# Designing a nanobody against a viral NlpC/P60 domain-containing protein

The target, a viral NlpC/P60 domain-containing protein: MQAEEIVTLARSWIGTPYHNMAAAKGKGCDCLGLLRGVFAEVNGTLITSPSYKGRPPRISTGRETMLQAAKQYLVEAPRATRGPGVVLVFRTHPKLVAWHCGIMTNETDMVHSHSGREVYEVTLGERWEPKVVGAFKFPRIKD

The starting nanobody, numbered sequentially along its chain: QVQLQESGGGLVQAGGSLRLSCAASGNSSRLYLMGWYRQAPGKEREFVAAITSDGTSNYADSVKGRFTISRDNAKNTVYLQMNSLKPEDTAVYYCASGPSRYWGQGTQVTVSS

All structures and effects described here come from comparing computed models, and none has been measured.

## T52E and S57T

Problem: What happens when CDR2 takes on T52E and S57T?

Solution: Predicted affinity decreases sharply. Originally, T52 grazes target T8, L9 and S12, and S57 grazes T8. The variant cannot be placed reliably, so its contacts are unknown. A long, charged glutamate may fit poorly against this largely uncharged patch.

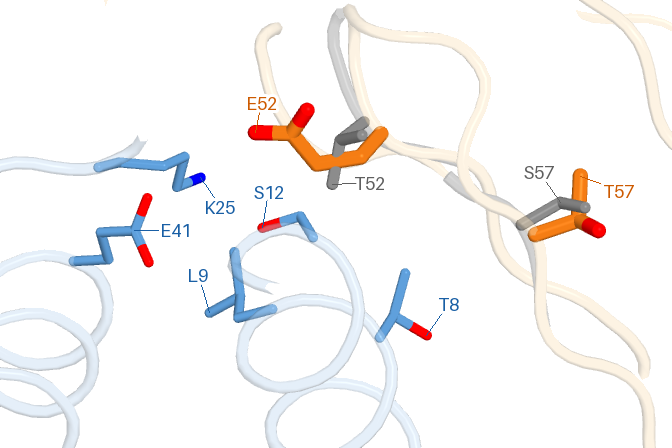
T52E and S57T near target T8, L9 and S12, with old side chains gray, new ones orange and target residues blue. These views use one predicted model apiece and draw its polar contacts as dashes; the text follows the consensus of the predictions, so the two can differ.

## T56H and R101K

Problem: How does the nanobody respond to T56H in CDR2 and R101K in CDR3?

Solution: The pair is predicted to be very damaging. T56 normally rests against target R11 and S12, while R101 forms a salt bridge with target E5 and touches D143. No dependable binding mode emerges. Lysine keeps the charge but lacks arginine's broad hydrogen-bonding tip, though the bulkier histidine could equally be responsible.

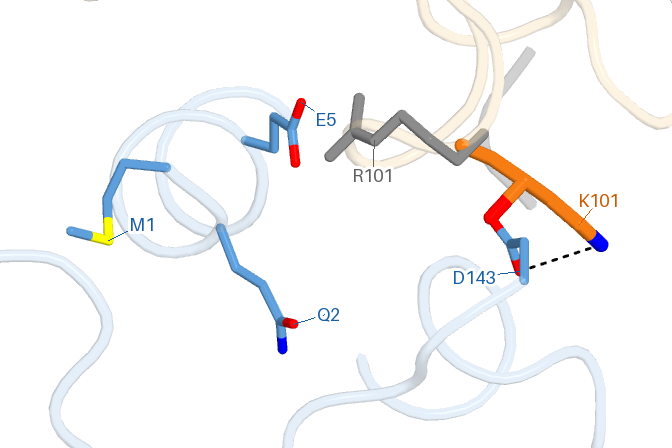
R101K beside target E5 and D143.

## Y32R and T56S

Problem: What follows from Y32R in CDR1 together with T56S?

Solution: The modelled interface deteriorates. Y32 lies against target L9 and hydrogen-bonds to K25, whereas R32 only brushes target A40 and E41. S56, a methyl group smaller, keeps target S12 but loses R11. Binder T52 settles closer to the target and binder D54 gains a salt bridge with target K25, apparently without compensating.

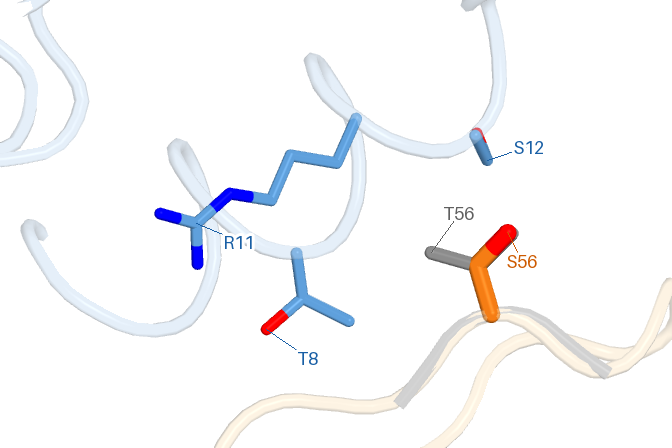
T56S beside target T8, R11 and S12.

## S29F and Y32N

Problem: What do S29F and Y32N do in CDR1?

Solution: They are predicted to be advantageous. S29 has no lasting contact, but the larger F29 reaches target E41 and G44. N32 trades tyrosine's contacts with target L9 and K25 for a hydrogen bond to E41, and binder T52 moves against target S12. Either mutation could contribute, and both enter the parent sequence, the best design so far.

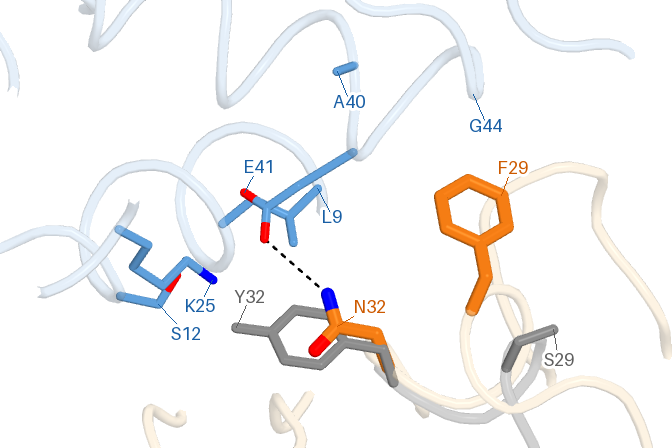
S29F and Y32N with target L9, K25, E41 and G44.

## A50S and P99G

Problem: How does A50S in CDR2 fare alongside P99G in CDR3?

Solution: The result is a large predicted loss, with no trustworthy placement on the target. In the parent sequence, A50 sits against target T8 and P99 against target V42. Serine adds polarity to a close contact, while glycine removes proline's nonpolar ring and may loosen the loop.

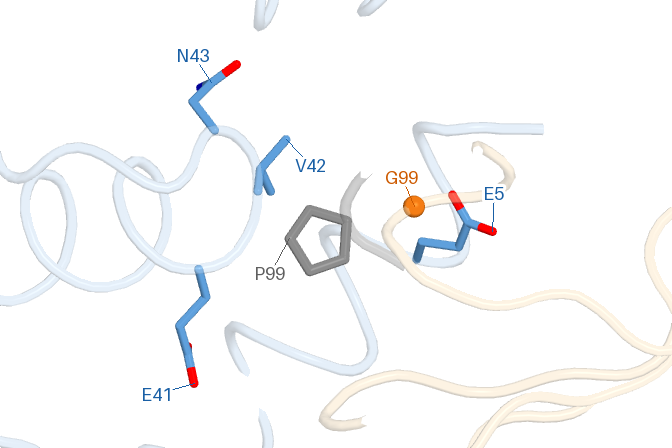
P99G near target E41, V42 and N43.

## I51N and T52L

Problem: What is the effect of the neighboring CDR2 mutations I51N and T52L?

Solution: They are computed to be highly unfavorable, and the complex becomes uncertain. I51 makes no persistent target contact, but this position usually faces the nanobody core, where asparagine could be disruptive. Leucine may also be too large where T52 meets target T8 and S12.

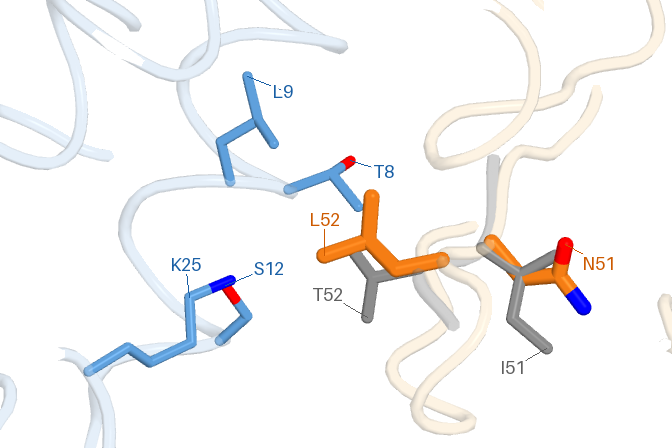
I51N and T52L near target T8, L9 and S12.

## L33N and N58Q

Problem: What comes of L33N in CDR1 combined with N58Q in CDR2?

Solution: Predicted affinity decreases steeply, and the model finds no convincing arrangement. L33 covers target E5, T8 and L9 on one helix, while N58 hydrogen-bonds to target T8 and the E4 backbone. Plausibly, N33 supplies too little nonpolar surface, or the longer Q58 misplaces its amide.

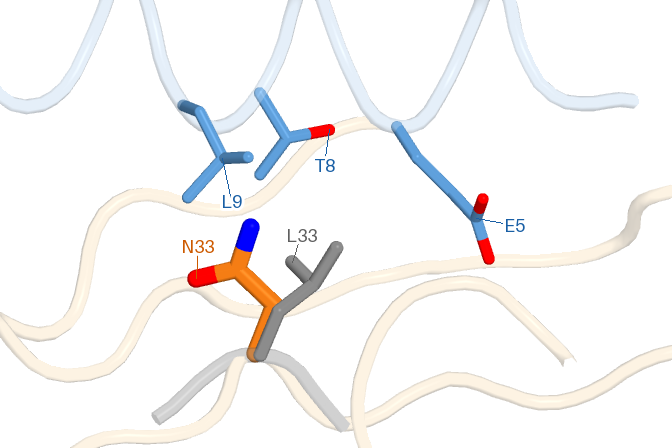
L33N laid onto the parent sequence's pose, beside target E5, T8 and L9.

## T56N and S57T

Problem: How do T56N and S57T affect the CDR2 loop?

Solution: The modelled interface deteriorates markedly. Like serine before it, N56 holds target S12 but lets go of R11. T57 makes no consistent contact, where serine had skimmed target T8. The repeated loss of R11 suggests that threonine's branched shape matters at position 56.

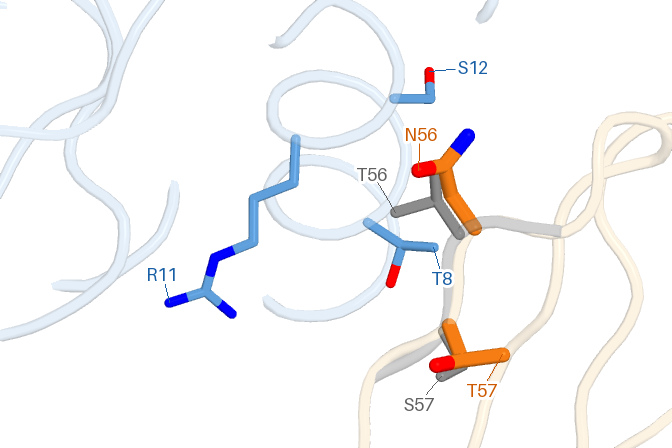
T56N and S57T near target T8, R11 and S12.

## T52I and D54L

Problem: What happens when T52I and D54L make CDR2 more hydrophobic?

Solution: This variant is predicted to be strongly damaging. I52 retains target S12 but loses T8. D54 lightly touches target S12 and K25, and L54 only K25. Binder N32 also loses its hydrogen bond to target E41. Greasy side chains may be a poor match for the polar surroundings of target S12.

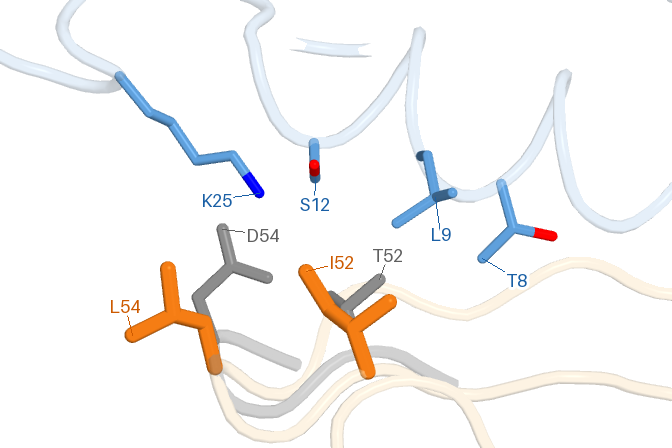
T52I and D54L with target T8, S12 and K25.

## A50G and T52P

Problem: What do A50G and T52P do to CDR2's fit?

Solution: Both together give a large predicted loss, leaving the docking unresolved. A50 and T52 each lean on target T8, and T52 also meets S12. Glycine removes the contacting methyl group, and proline may distort the backbone.

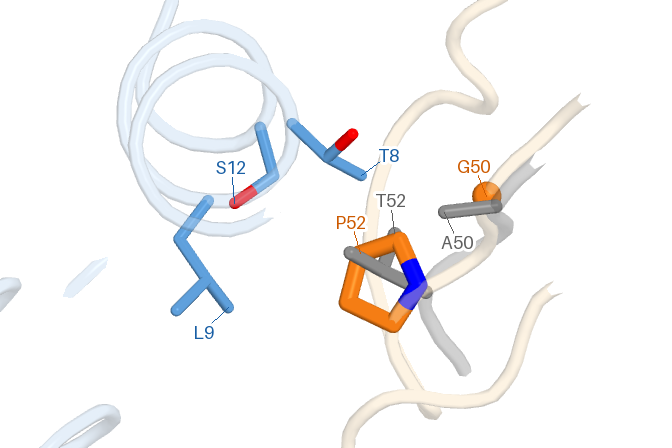
A50G and T52P beside target T8, L9 and S12.

## D54N and S57T

Problem: How does S57T fare when paired with D54N?

Solution: Predicted affinity increases. D54 only skims target S12 and K25, but N54 hydrogen-bonds to the S12 backbone. Unlike aspartate, asparagine can donate such a bond, which may explain the gain. T57 grazes target T8 just as serine does. Both mutations join the parent sequence, suggesting that S57T's earlier losses owe more to its partners.

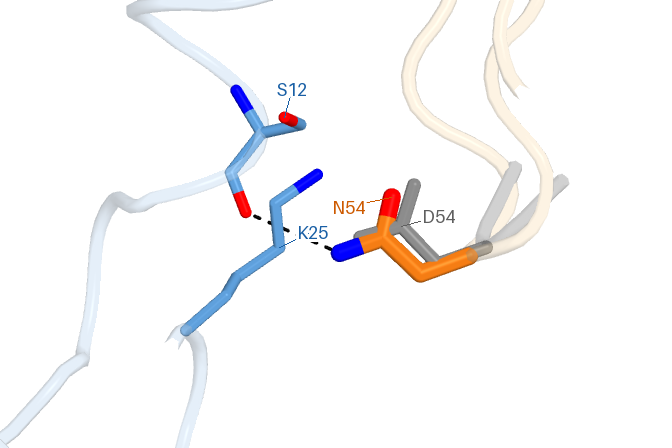
D54N beside target S12 and K25.

## S28D and L31R

Problem: What follows when S28D and L31R add charges to CDR1?

Solution: The pair is computed to be unfavorable. Neither position holds a target contact before or after, yet binder F29 loses target E41 and G44. The effect appears indirect, perhaps through a change in loop shape.

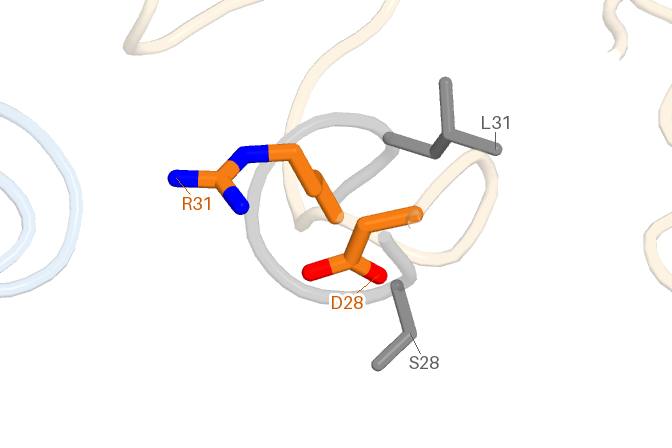
S28D and L31R, with no target residue close enough to be drawn.

## N32S and N58I

Problem: What is the outcome of N32S in CDR1 with N58I in CDR2?

Solution: A large predicted loss follows. S32 still touches target E41, but without the hydrogen bond. I58 stays against target T8, yet its hydrocarbon side chain cannot reproduce asparagine's bonds to T8 and the E4 backbone. Binder F29 and L33 also shed contacts, and binder F47 shifts from target E4 to M1. The missing hydrogen bonds may have kept the surfaces aligned.

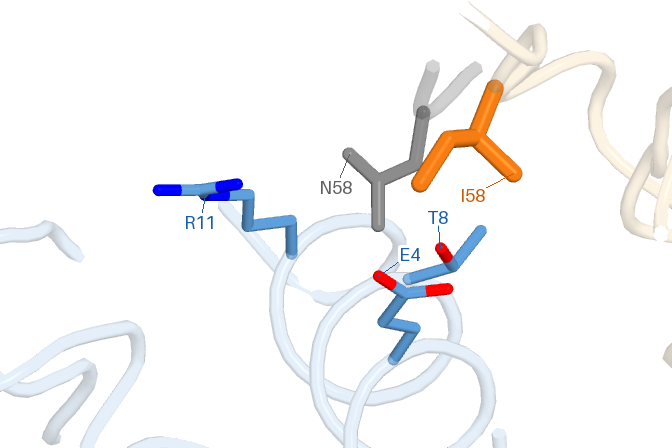
N58I beside target E4, T8 and R11.

## S28D and G98I

Problem: How does S28D behave alongside G98I in CDR3?

Solution: The modelled interface improves. G98 hardly reaches target E5, whereas I98 nestles against E5, V42 and I141. The nanobody shifts: its P99 leaves target V42 for E41 and G44, which its F29 releases. D28 stays clear of the target, so isoleucine filling a partly hydrophobic site is the likelier explanation, though it is not tested alone. Both mutations pass into the parent sequence.

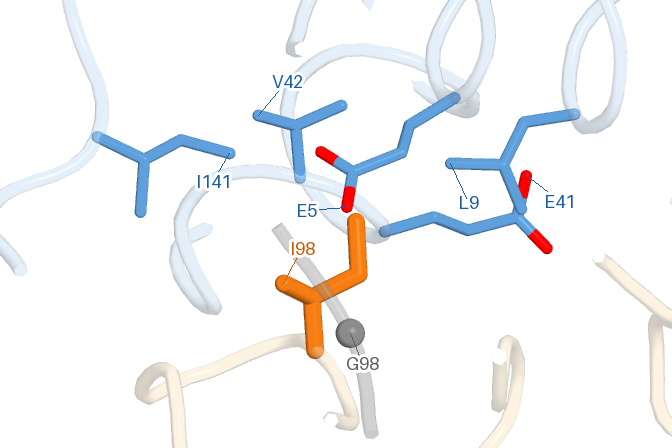
G98I among target E5, V42 and I141.

## N32F and A50S

Problem: What do N32F and A50S do on this parent sequence?

Solution: Predicted affinity decreases substantially. N32 now only brushes target L9 and E41, while F32 presses against E41. S50 turns alanine's light touch on target T8 into a hydrogen bond. However, binder N58 loses its bond to the target's E4 backbone, and binder P99 loses target E41. The new contacts may displace more useful ones.

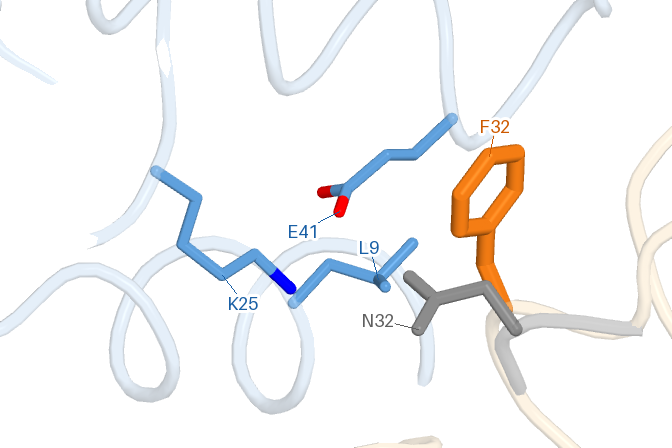
N32F near target L9, K25 and E41.

## A50S and I98V

Problem: What happens when A50S accompanies I98V instead?

Solution: The combination is computed to be very unfavorable. S50 again hydrogen-bonds to target T8, and binder W103 gains target D143. The shorter V98 keeps target V42 but loses E5 and I141. Isoleucine's reach probably matters, although A50S, present only in losing variants, may share the responsibility.

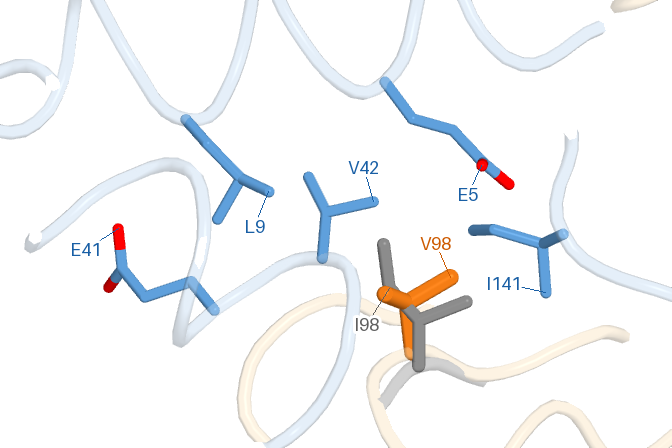
I98V with target E5, V42 and I141.

## T56N and R101W

Problem: How does the interface respond to T56N with R101W?

Solution: The mutations are predicted to be severely damaging, and no reliable complex forms in the model. T56 lies against target R11 and S12, while R101 pairs with target E5 and rests on I141. Tryptophan cannot make that salt bridge, but T56N also features in an earlier loss, so the cause is unresolved.

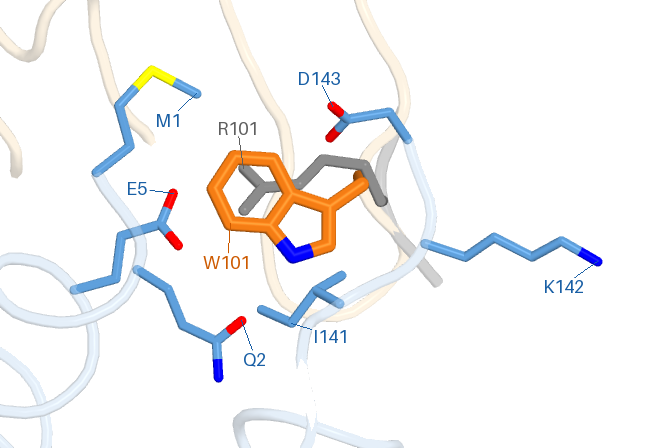
R101W laid onto the parent sequence's pose, near target E5, I141 and D143.

## L33K and T52L

Problem: What results from L33K in CDR1 and T52L in CDR2?

Solution: Predicted affinity decreases greatly, and the nanobody's position becomes uncertain. L33 and T52 share target T8 and L9, with L33 extending to E5 and T52 to S12. Lysine may bury a charge despite target E5 being nearby, and leucine may crowd the helix.

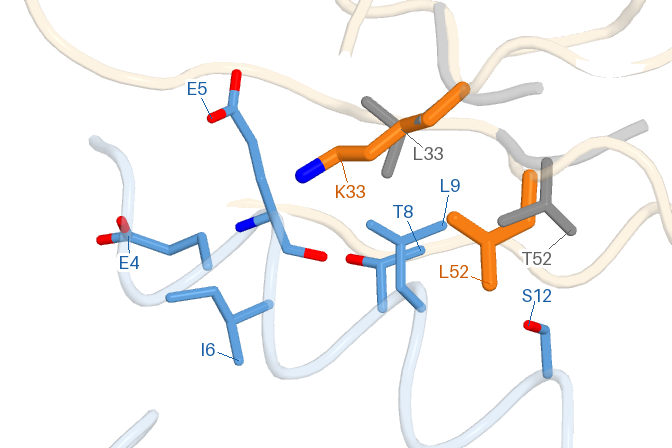
L33K and T52L laid onto the parent sequence's pose, near target E5, T8, L9 and S12.

## The resulting design

The best design overall: QVQLQESGGGLVQAGGSLRLSCAASGNDFRLNLMGWYRQAPGKEREFVAAITSNGTTNYADSVKGRFTISRDNAKNTVYLQMNSLKPEDTAVYYCASIPSRYWGQGTQVTVSS

It carries S28D, S29F, Y32N, D54N, S57T and G98I. Its modelled interface is confident, and its predicted affinity is far higher than at the start.

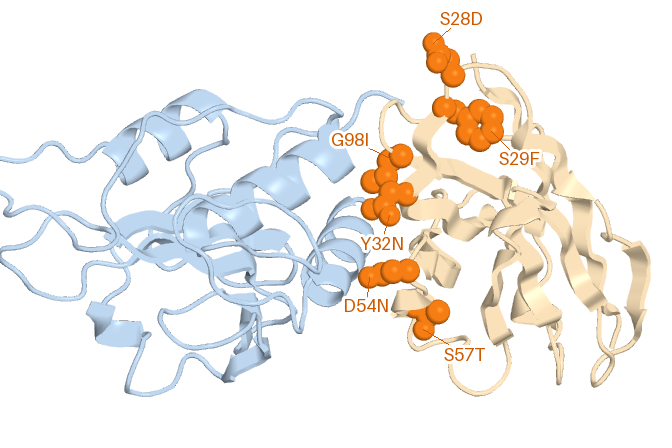
The final complex, with the target pale blue, the nanobody pale orange and mutated side chains as orange spheres.

## What this target wants from a binder

The predictions favor a close fit along the target helix from E4 to S12. Nonpolar L33 covers target E5, T8 and L9, while compact threonines at binder positions 52 and 56 span target T8 to S12. Asparagines at 54 and 58 hydrogen-bond to the target backbone, and N58 also bonds to target T8. In the nanobody framework, Y37 hydrogen-bonds to target E5, and Y37, R45, F47 and W103 gather around target M1.

In CDR3, the models favor a hydrophobic residue at 98 long enough to reach both V42 and I141 of the target, proline at 99 against target E41 and G44, and arginine at 101 for the salt bridge with target E5. The CDR1 mutations F29 and N32 arrive with a predicted gain, but their contacts fade after the nanobody shifts.

The predictions argue against polar or charged residues at binder position 33, serine or glycine at 50, replacing T52, T56, N58 or R101, and shortening I98. Because every variant carries a pair of mutations, these preferences remain inferences.